The target is a YfiR family protein from Enterobacterales. Its site combines an exposed strand with neighbouring helices and loops, and the binder is a 74-residue miniprotein.

Target sequence: MSAASLPLRSEVHPAAADPVLAAGVRQTVAGIISYTRWPHLKGVPRLCVFRSATYAAALDGIDAGPDLWQAIPVADVNQALAEQCDALYFGQESQRQQLEAIGAYLPRPLLTIAEQAADCSAGSAFCLKFTDDRVGFSVNLDSLSRSGVRVHPDVLMLASAGSNRHG

Starting binder: MSELERFYAETWERAEAMSDEELEEALEKARAIIGNGDPASMILDVDNEDELKKAFIMMALMYIRQDREEEEQQ

The two are predicted to dock like this:
């Protein structure tokens, strides 16, 4: 049985059933957004969440905390471009799809978070990394510098030593 | 204060004390060290303490330069 015989629709995704990781995603995204400043934003940022994302439900509800973002589910890049997003949360989009979305938003300031670490070379500033019971991330400094948003470096303390804060 | 929090505070203080010329030189050096000619090396895993420190240094330098540019535009 080869990997080529497993279509994407066979998504035996345990992540949809893992509340610890879902809470970790919610907390990590909240932390990143709380440290982010958009130069001309009025109100809360519009976080467009691709429905392909394993943890989209963790970001897409009122229980995401006190109004840190307005969650906007999007099915594809075309829909994301129509929504005037302040942030994009990518799920299973290909590198080409991610680059297309990010490039079409320029020069509009855009915070980008990719759920899969392998896509951090695809233009997102933050790419989530999952272990058995916690959520960390990588930062792409080139993507961040081109993003038009400013992210306070204290964001790095969110993920230090396995997401635990010292003190 | 943890050792990492102390590192952050000291790094920020050092960057703020730099002249504009020192700041630009530090940015070029940091990019050369972090990037080392490999685009993937600008992707830093914050679970790795050495990479996290490099990310913080680069972000601090980058944003202090931005702060100075904004002050000049006022």

All structures and binding changes here are computed predictions, and none is confirmed by measurement. Each trial alters the incumbent, the best design so far. Swapped residues are the binder's; the residues they touch are the target's.

What comes of arginine in place of Glu5, phenylalanine in place of Tyr8, glutamate in place of Ile43 and glycine in place of Tyr63? Glu5 and Tyr8 touch Met157, Ile43 meets Cys120, Ser121 and Asn140, and Tyr63 lies along Arg150, Val151 and Pro153.

Result: The design is level with the incumbent by the score and is not kept. Gly63 loses its grip, but Glu43 hydrogen-bonds to Ser121 and Ser138, and binder Glu70 pairs with target Arg37 and Arg150. Gains may offset losses.

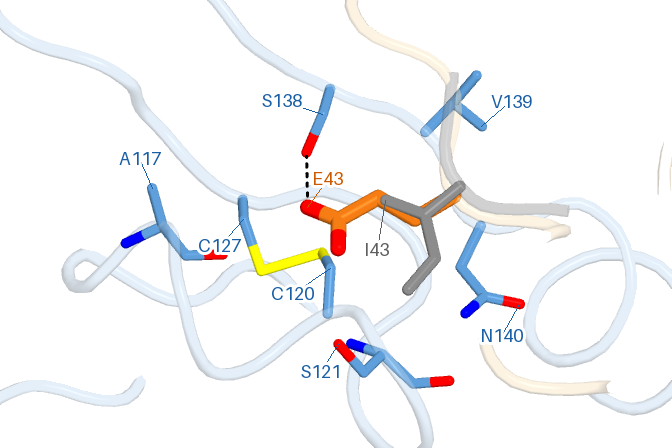
Glutamate in place of Ile43 near Cys120, Ser121 and Ser138, with the old side chain gray, the new orange and the target blue. Here and below, any dashes link polar atoms that lie close in one sampled model; the text goes by what most predictions agree on, which may be fewer bonds.

How about lysine in place of Ile34, asparagine in place of Asp45, leucine in place of Val46 and tyrosine in place of Leu52? Ile34 has no target partner, Asp45 salt-bridges Lys129, Val46 shares a backbone hydrogen bond with Phe137, and Leu52 touches Leu156.

Result: This version is less likely to bind, by the model. The larger side chains reach more surface, but the Phe137 bond and Lys129 salt bridge vanish, as does binder Asp47's bridge to target Arg134. Those losses probably dominate.

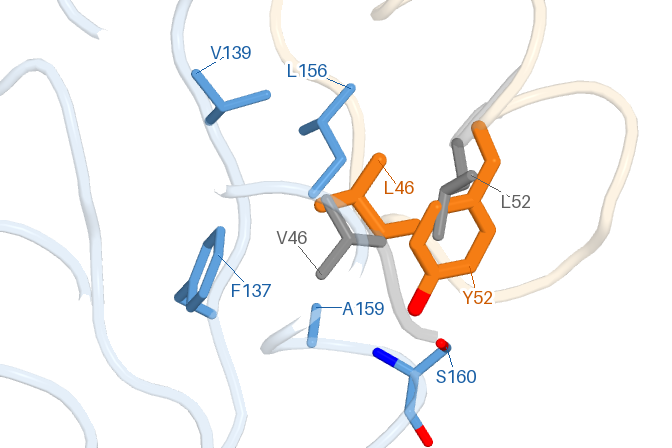
Leucine at 46 and tyrosine at 52, with Phe137, Leu156 and Ser160.

What follows from leucine in place of Met42 and histidine in place of Leu44? Both original side chains touch Leu141, while their backbones bond to Leu141 and Val139 respectively.

Result: By the score, the pair is inferior. Both backbone bonds survive, but binder Arg31 loses its salt bridge to target Asp142. Polar histidine may suit the greasy Leu141 poorly.

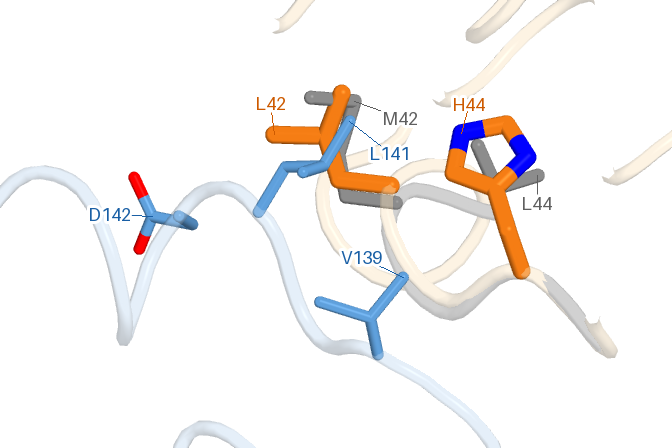
Leucine at 42 and histidine at 44, with Val139, Leu141 and Asp142.

What happens with serine in place of Trp12, asparagine in place of Leu44, methionine in place of Leu52 and lysine in place of Ala55? Trp12 rests on Pro153, Leu44 pairs with Val139, and the other two touch Leu156.

Result: The model finds binding less likely. Ser12 loses contact, Asn44 and Lys55 only graze the target, and the backbone bonds to Val139 and Leu141 disappear. Polar groups on a hydrophobic face probably loosen the strand pairing.

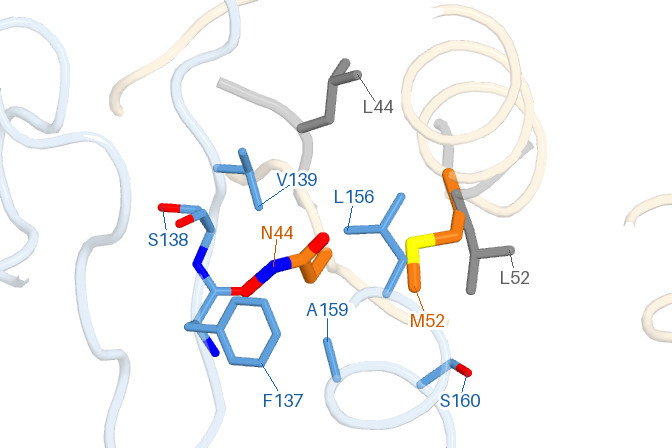
Asparagine at 44 and methionine at 52 near Val139 and Leu156, with the old binder overlaid on the new pose.

Consider valine in place of Ile43, which touches Cys120, Ser121 and Asn140, and lysine in place of Asp45, the partner of Lys129. How do they fare?

Result: The design is far inferior by the score. Val43 gives up Ser121, Lys45 sits near the equally positive Lys129, and the Arg134 bridge breaks. Repulsion is a likely contributor.

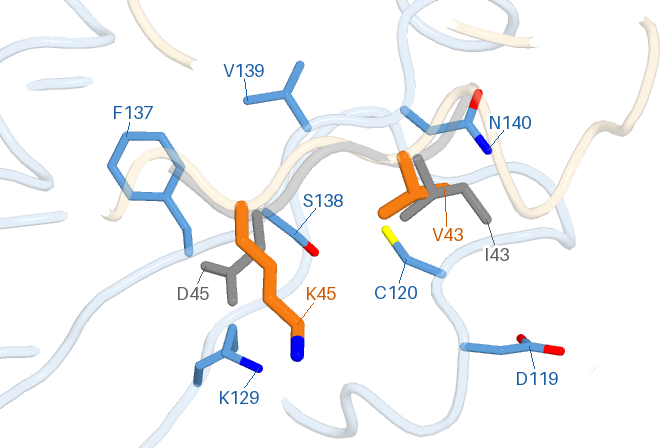
Valine at 43 and lysine at 45, with Cys120, Lys129 and Asn140.

What of leucine in place of Ile43, alanine in place of Asp45, phenylalanine in place of Val46 and asparagine in place of Asp47? The originals run along the target's strand, the aspartates pairing with Lys129 and Arg134.

Result: Binding is much less likely, by the model. Leu43 moves to Ser138, both salt bridges go, and Phe46 touches Phe137 without the backbone bond. Extra bulk seemingly cannot replace these polar links.

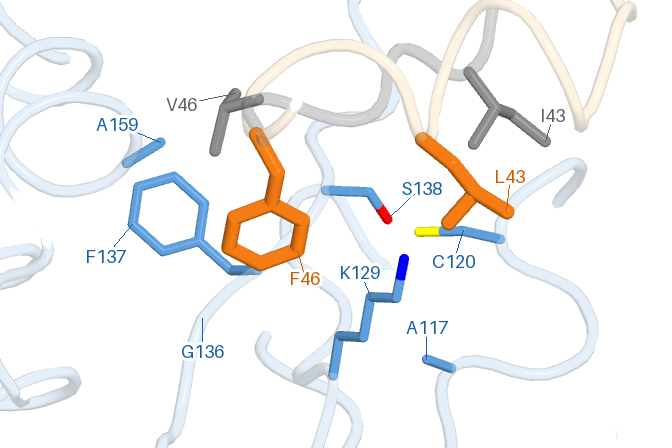
Phenylalanine at 46 and leucine at 43, with Phe137, Ser138 and Ala159.

Does anything change with leucine in place of both Met59 and Ala60? In the binder's third helix, Met59 nestles among Leu141, Leu144, Val151, Pro153 and Leu156, while Ala60 has no steady partner.

Result: The score is about even, so the incumbent stays. Leu59 retains Leu141, Pro153 and Leu156, apparently enough hydrophobic cover, and Leu60 stays clear of the target.

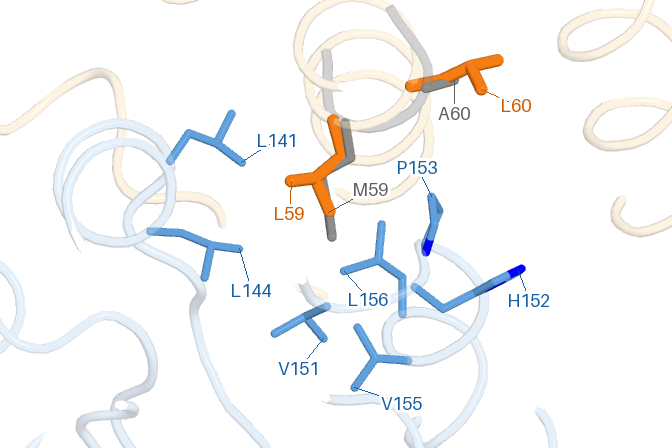
Leucines at 59 and 60, with Leu141, Pro153 and Leu156.

Where do glutamate in place of Leu44 and leucine in place of Phe56 lead? Leu44 bonds to Val139 and touches Leu141; Phe56 covers Pro153 and Leu156.

Result: This design is far less likely to bind, by the model. It adopts a different pose, with Glu44 off the target and Leu56 just brushing Leu141 and Ser145. The cost of burying a charge may explain the move.

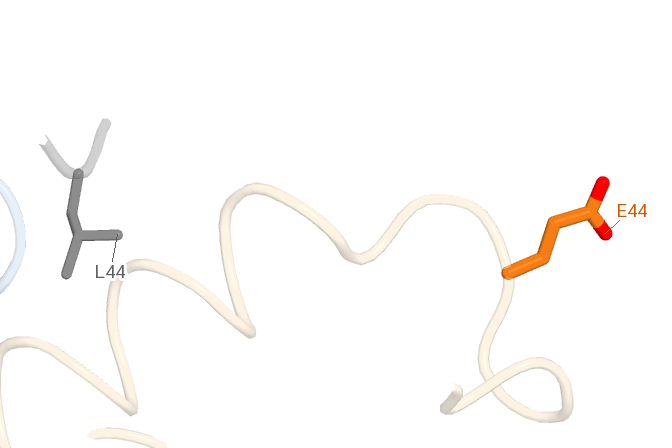
Glutamate at 44, with the old binder overlaid on the new pose and no target residue near enough to draw.

What about valine in place of Glu5, leucine in place of both Met42 and Ala60, and threonine in place of Met59? Glu5 touches Met157, Met42 meets Leu141 and Asp142, Ala60 is free, and Met59 fills the hydrophobic patch.

Result: The score marks it as greatly inferior. Val5 loses contact, Leu42 keeps its partners, and Thr59 and Leu60 reach only Pro153. Short, polar threonine probably leaves the patch underfilled.

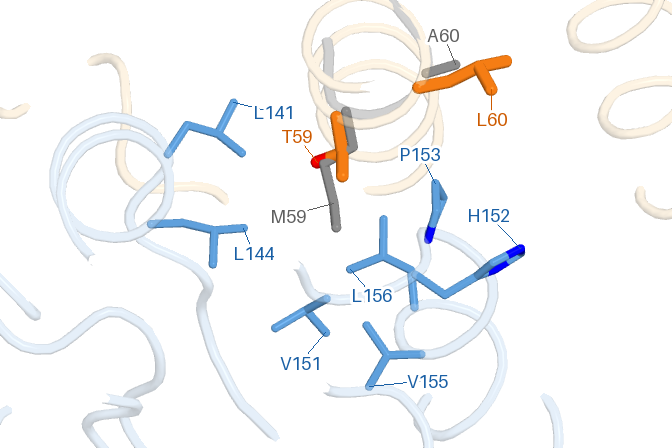
Threonine at 59 and leucine at 60, with Leu141, Pro153 and Leu156.

How does the binder take threonine in place of Ser2, leucine in place of both Met42 and Met58, and methionine in place of Gln66? Ser2 is off the interface, both methionines touch Leu141, and Gln66 grazes Arg150.

Result: It is superior by the score, and all four swaps enter the incumbent. Leu42 keeps its backbone bond, Leu58 still touches Leu141, and Met66 lies against Arg150. Binder Trp12 and Tyr63 gain target His152, though Tyr63 loses a hydrogen bond to Val151. Closer helix packing may help, but no swap can be singled out.

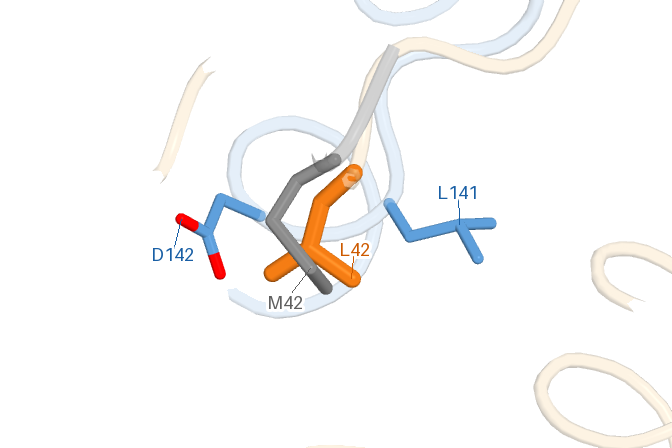
Leucine in place of Met42, with Leu141 and Asp142.

What results from lysine in place of Asp45, glutamate in place of Asp47, proline in place of Ala60 and phenylalanine in place of Met66? The aspartates bridge to Lys129 and Arg134, Ala60 skims Pro153, and Met66 touches Arg150.

Result: By the model, binding becomes far less likely. The pose shifts, both bridges break, and Phe66 lands on Ser145 and Arg146. Charge reversal and a proline within a helix are both plausible causes.

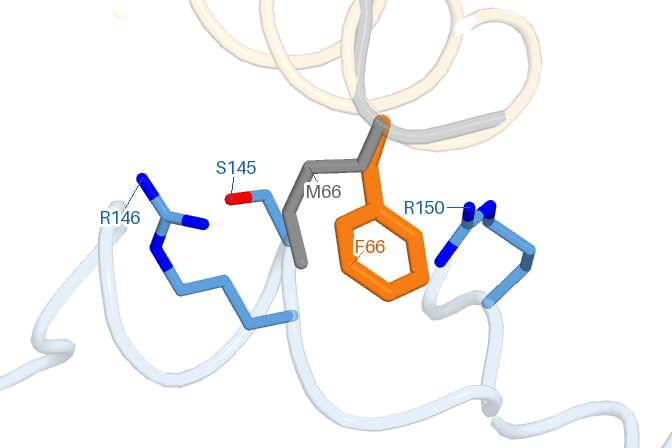
Phenylalanine at 66 with Ser145, Arg146 and Arg150, the old binder overlaid on the new pose.

What do leucine in place of Val46 and histidine in place of Arg65 bring? Val46 touches Phe137 and Ala159; Arg65 has no target partner.

Result: The design is inferior by the score. His65 stays off the target, while Leu46 adds Ser138, Val139 and Leu156 but drops the Phe137 backbone bond. It may be too bulky here.

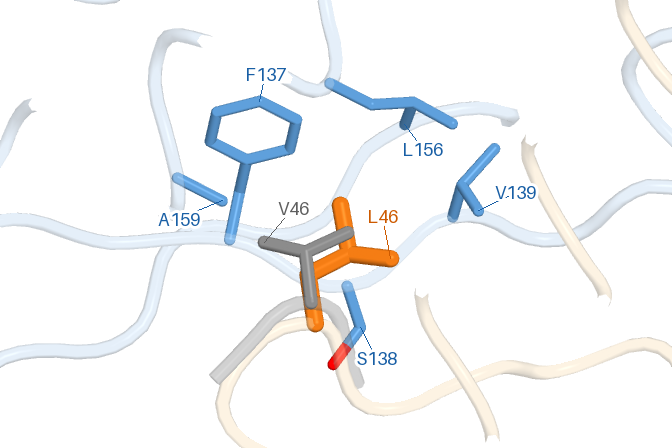
Leucine at 46, with Phe137, Val139 and Leu156.

And leucine in place of Val46, beside Phe137, with glutamate in place of Met66, beside Arg150?

Result: The model rates this less likely to bind. The Phe137 bond survives and Glu66 salt-bridges Arg150, though binder Met62 leaves target Leu144. The contacts offer no clear explanation, and a lost backbone bond cannot account for every Leu46 setback.

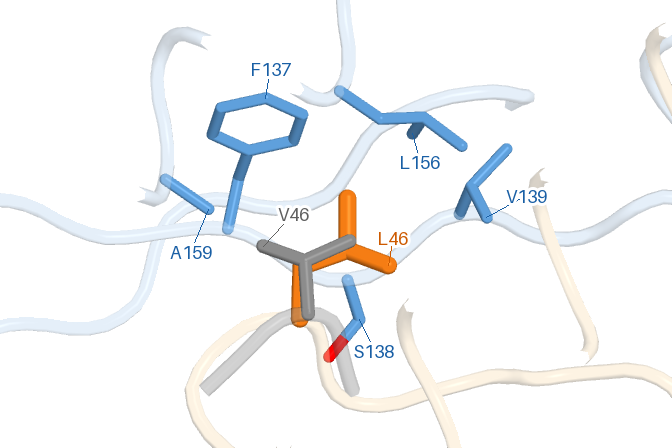
Leucine at 46 beside Phe137, Val139 and Leu156.

What is the effect of phenylalanine in place of Trp12 and histidine in place of Ala60? Trp12, in the first helix, covers His152 and Pro153, and Ala60 skims Pro153.

Result: This pair proves inferior by the score. His60 reaches Pro153, but Phe12 loses the target, as serine did. Tryptophan's larger ring system probably spans the gap better.

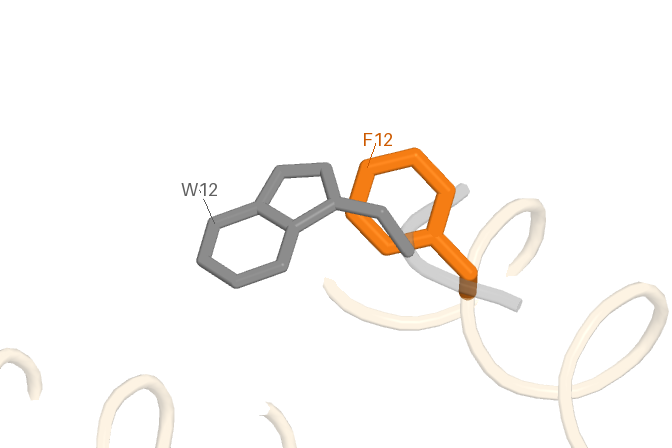
Phenylalanine at 12, with the old binder overlaid on the new pose and no target residue near enough to draw.

How do methionine in place of Phe56 and glutamate in place of Asp67 fare? Phe56 covers Pro153 and Leu156; Asp67 now salt-bridges Arg37 and Arg150.

Result: The design is more likely to bind, by the model, and becomes the incumbent. Met56 keeps only Leu156 and Glu67 merely grazes Arg150, but binder Tyr8 now touches target Pro153 and hydrogen-bonds to Asp154. Flexible methionine may make room for it, although the two swaps are not tested separately.

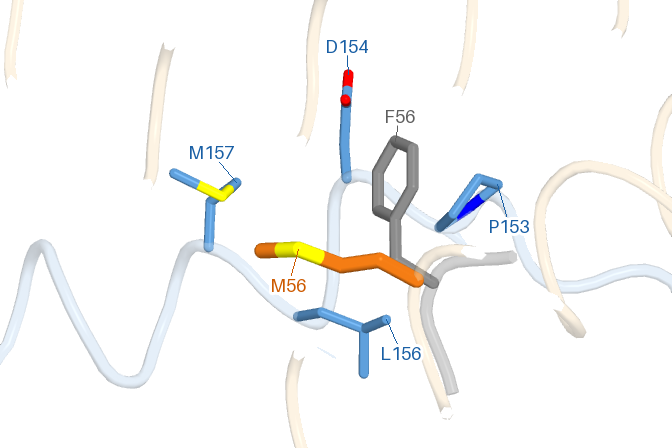
Methionine in place of Phe56, with Pro153, Asp154, Leu156 and Met157.

The best design carries Thr2, Leu42, Met56, Leu58, Met66 and Glu67. It is far superior to the start by the score, with a confidently predicted interface.

Final binder: MTELERFYAETWERAEAMSDEELEEALEKARAIIGNGDPASLILDVDNEDELKKAMILMALMYIRMEREEEEQQ

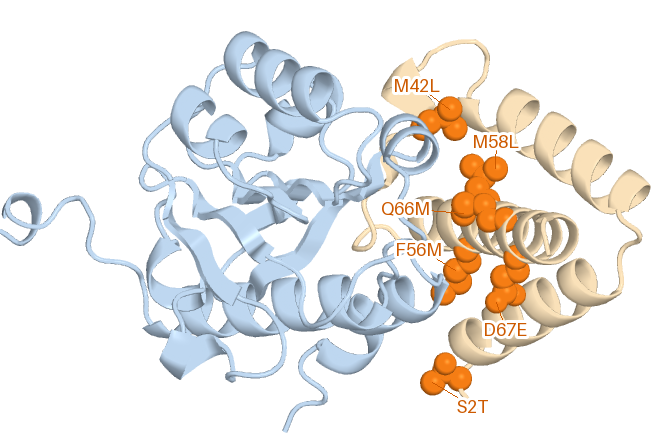
The final complex, with the target pale blue, the binder pale orange and changed side chains as orange spheres.

Since swaps come in groups, lessons about single positions are inferences. The predictions favor a binder whose residues 42, 44 and 46 pair by backbone with target Leu141, Val139 and Phe137, with leucine at 44, compact valine at 46, and aspartates at 45 and 47 facing Lys129 and Arg134. They also favor methionine or leucine at 59 in the hydrophobic patch, tryptophan at 12 over His152 and Pro153, and tyrosine at 8 within reach of Asp154. They disfavor polar residues at 44, lysine at 45, extra bulk at 46, threonine at 59 and smaller side chains at 12.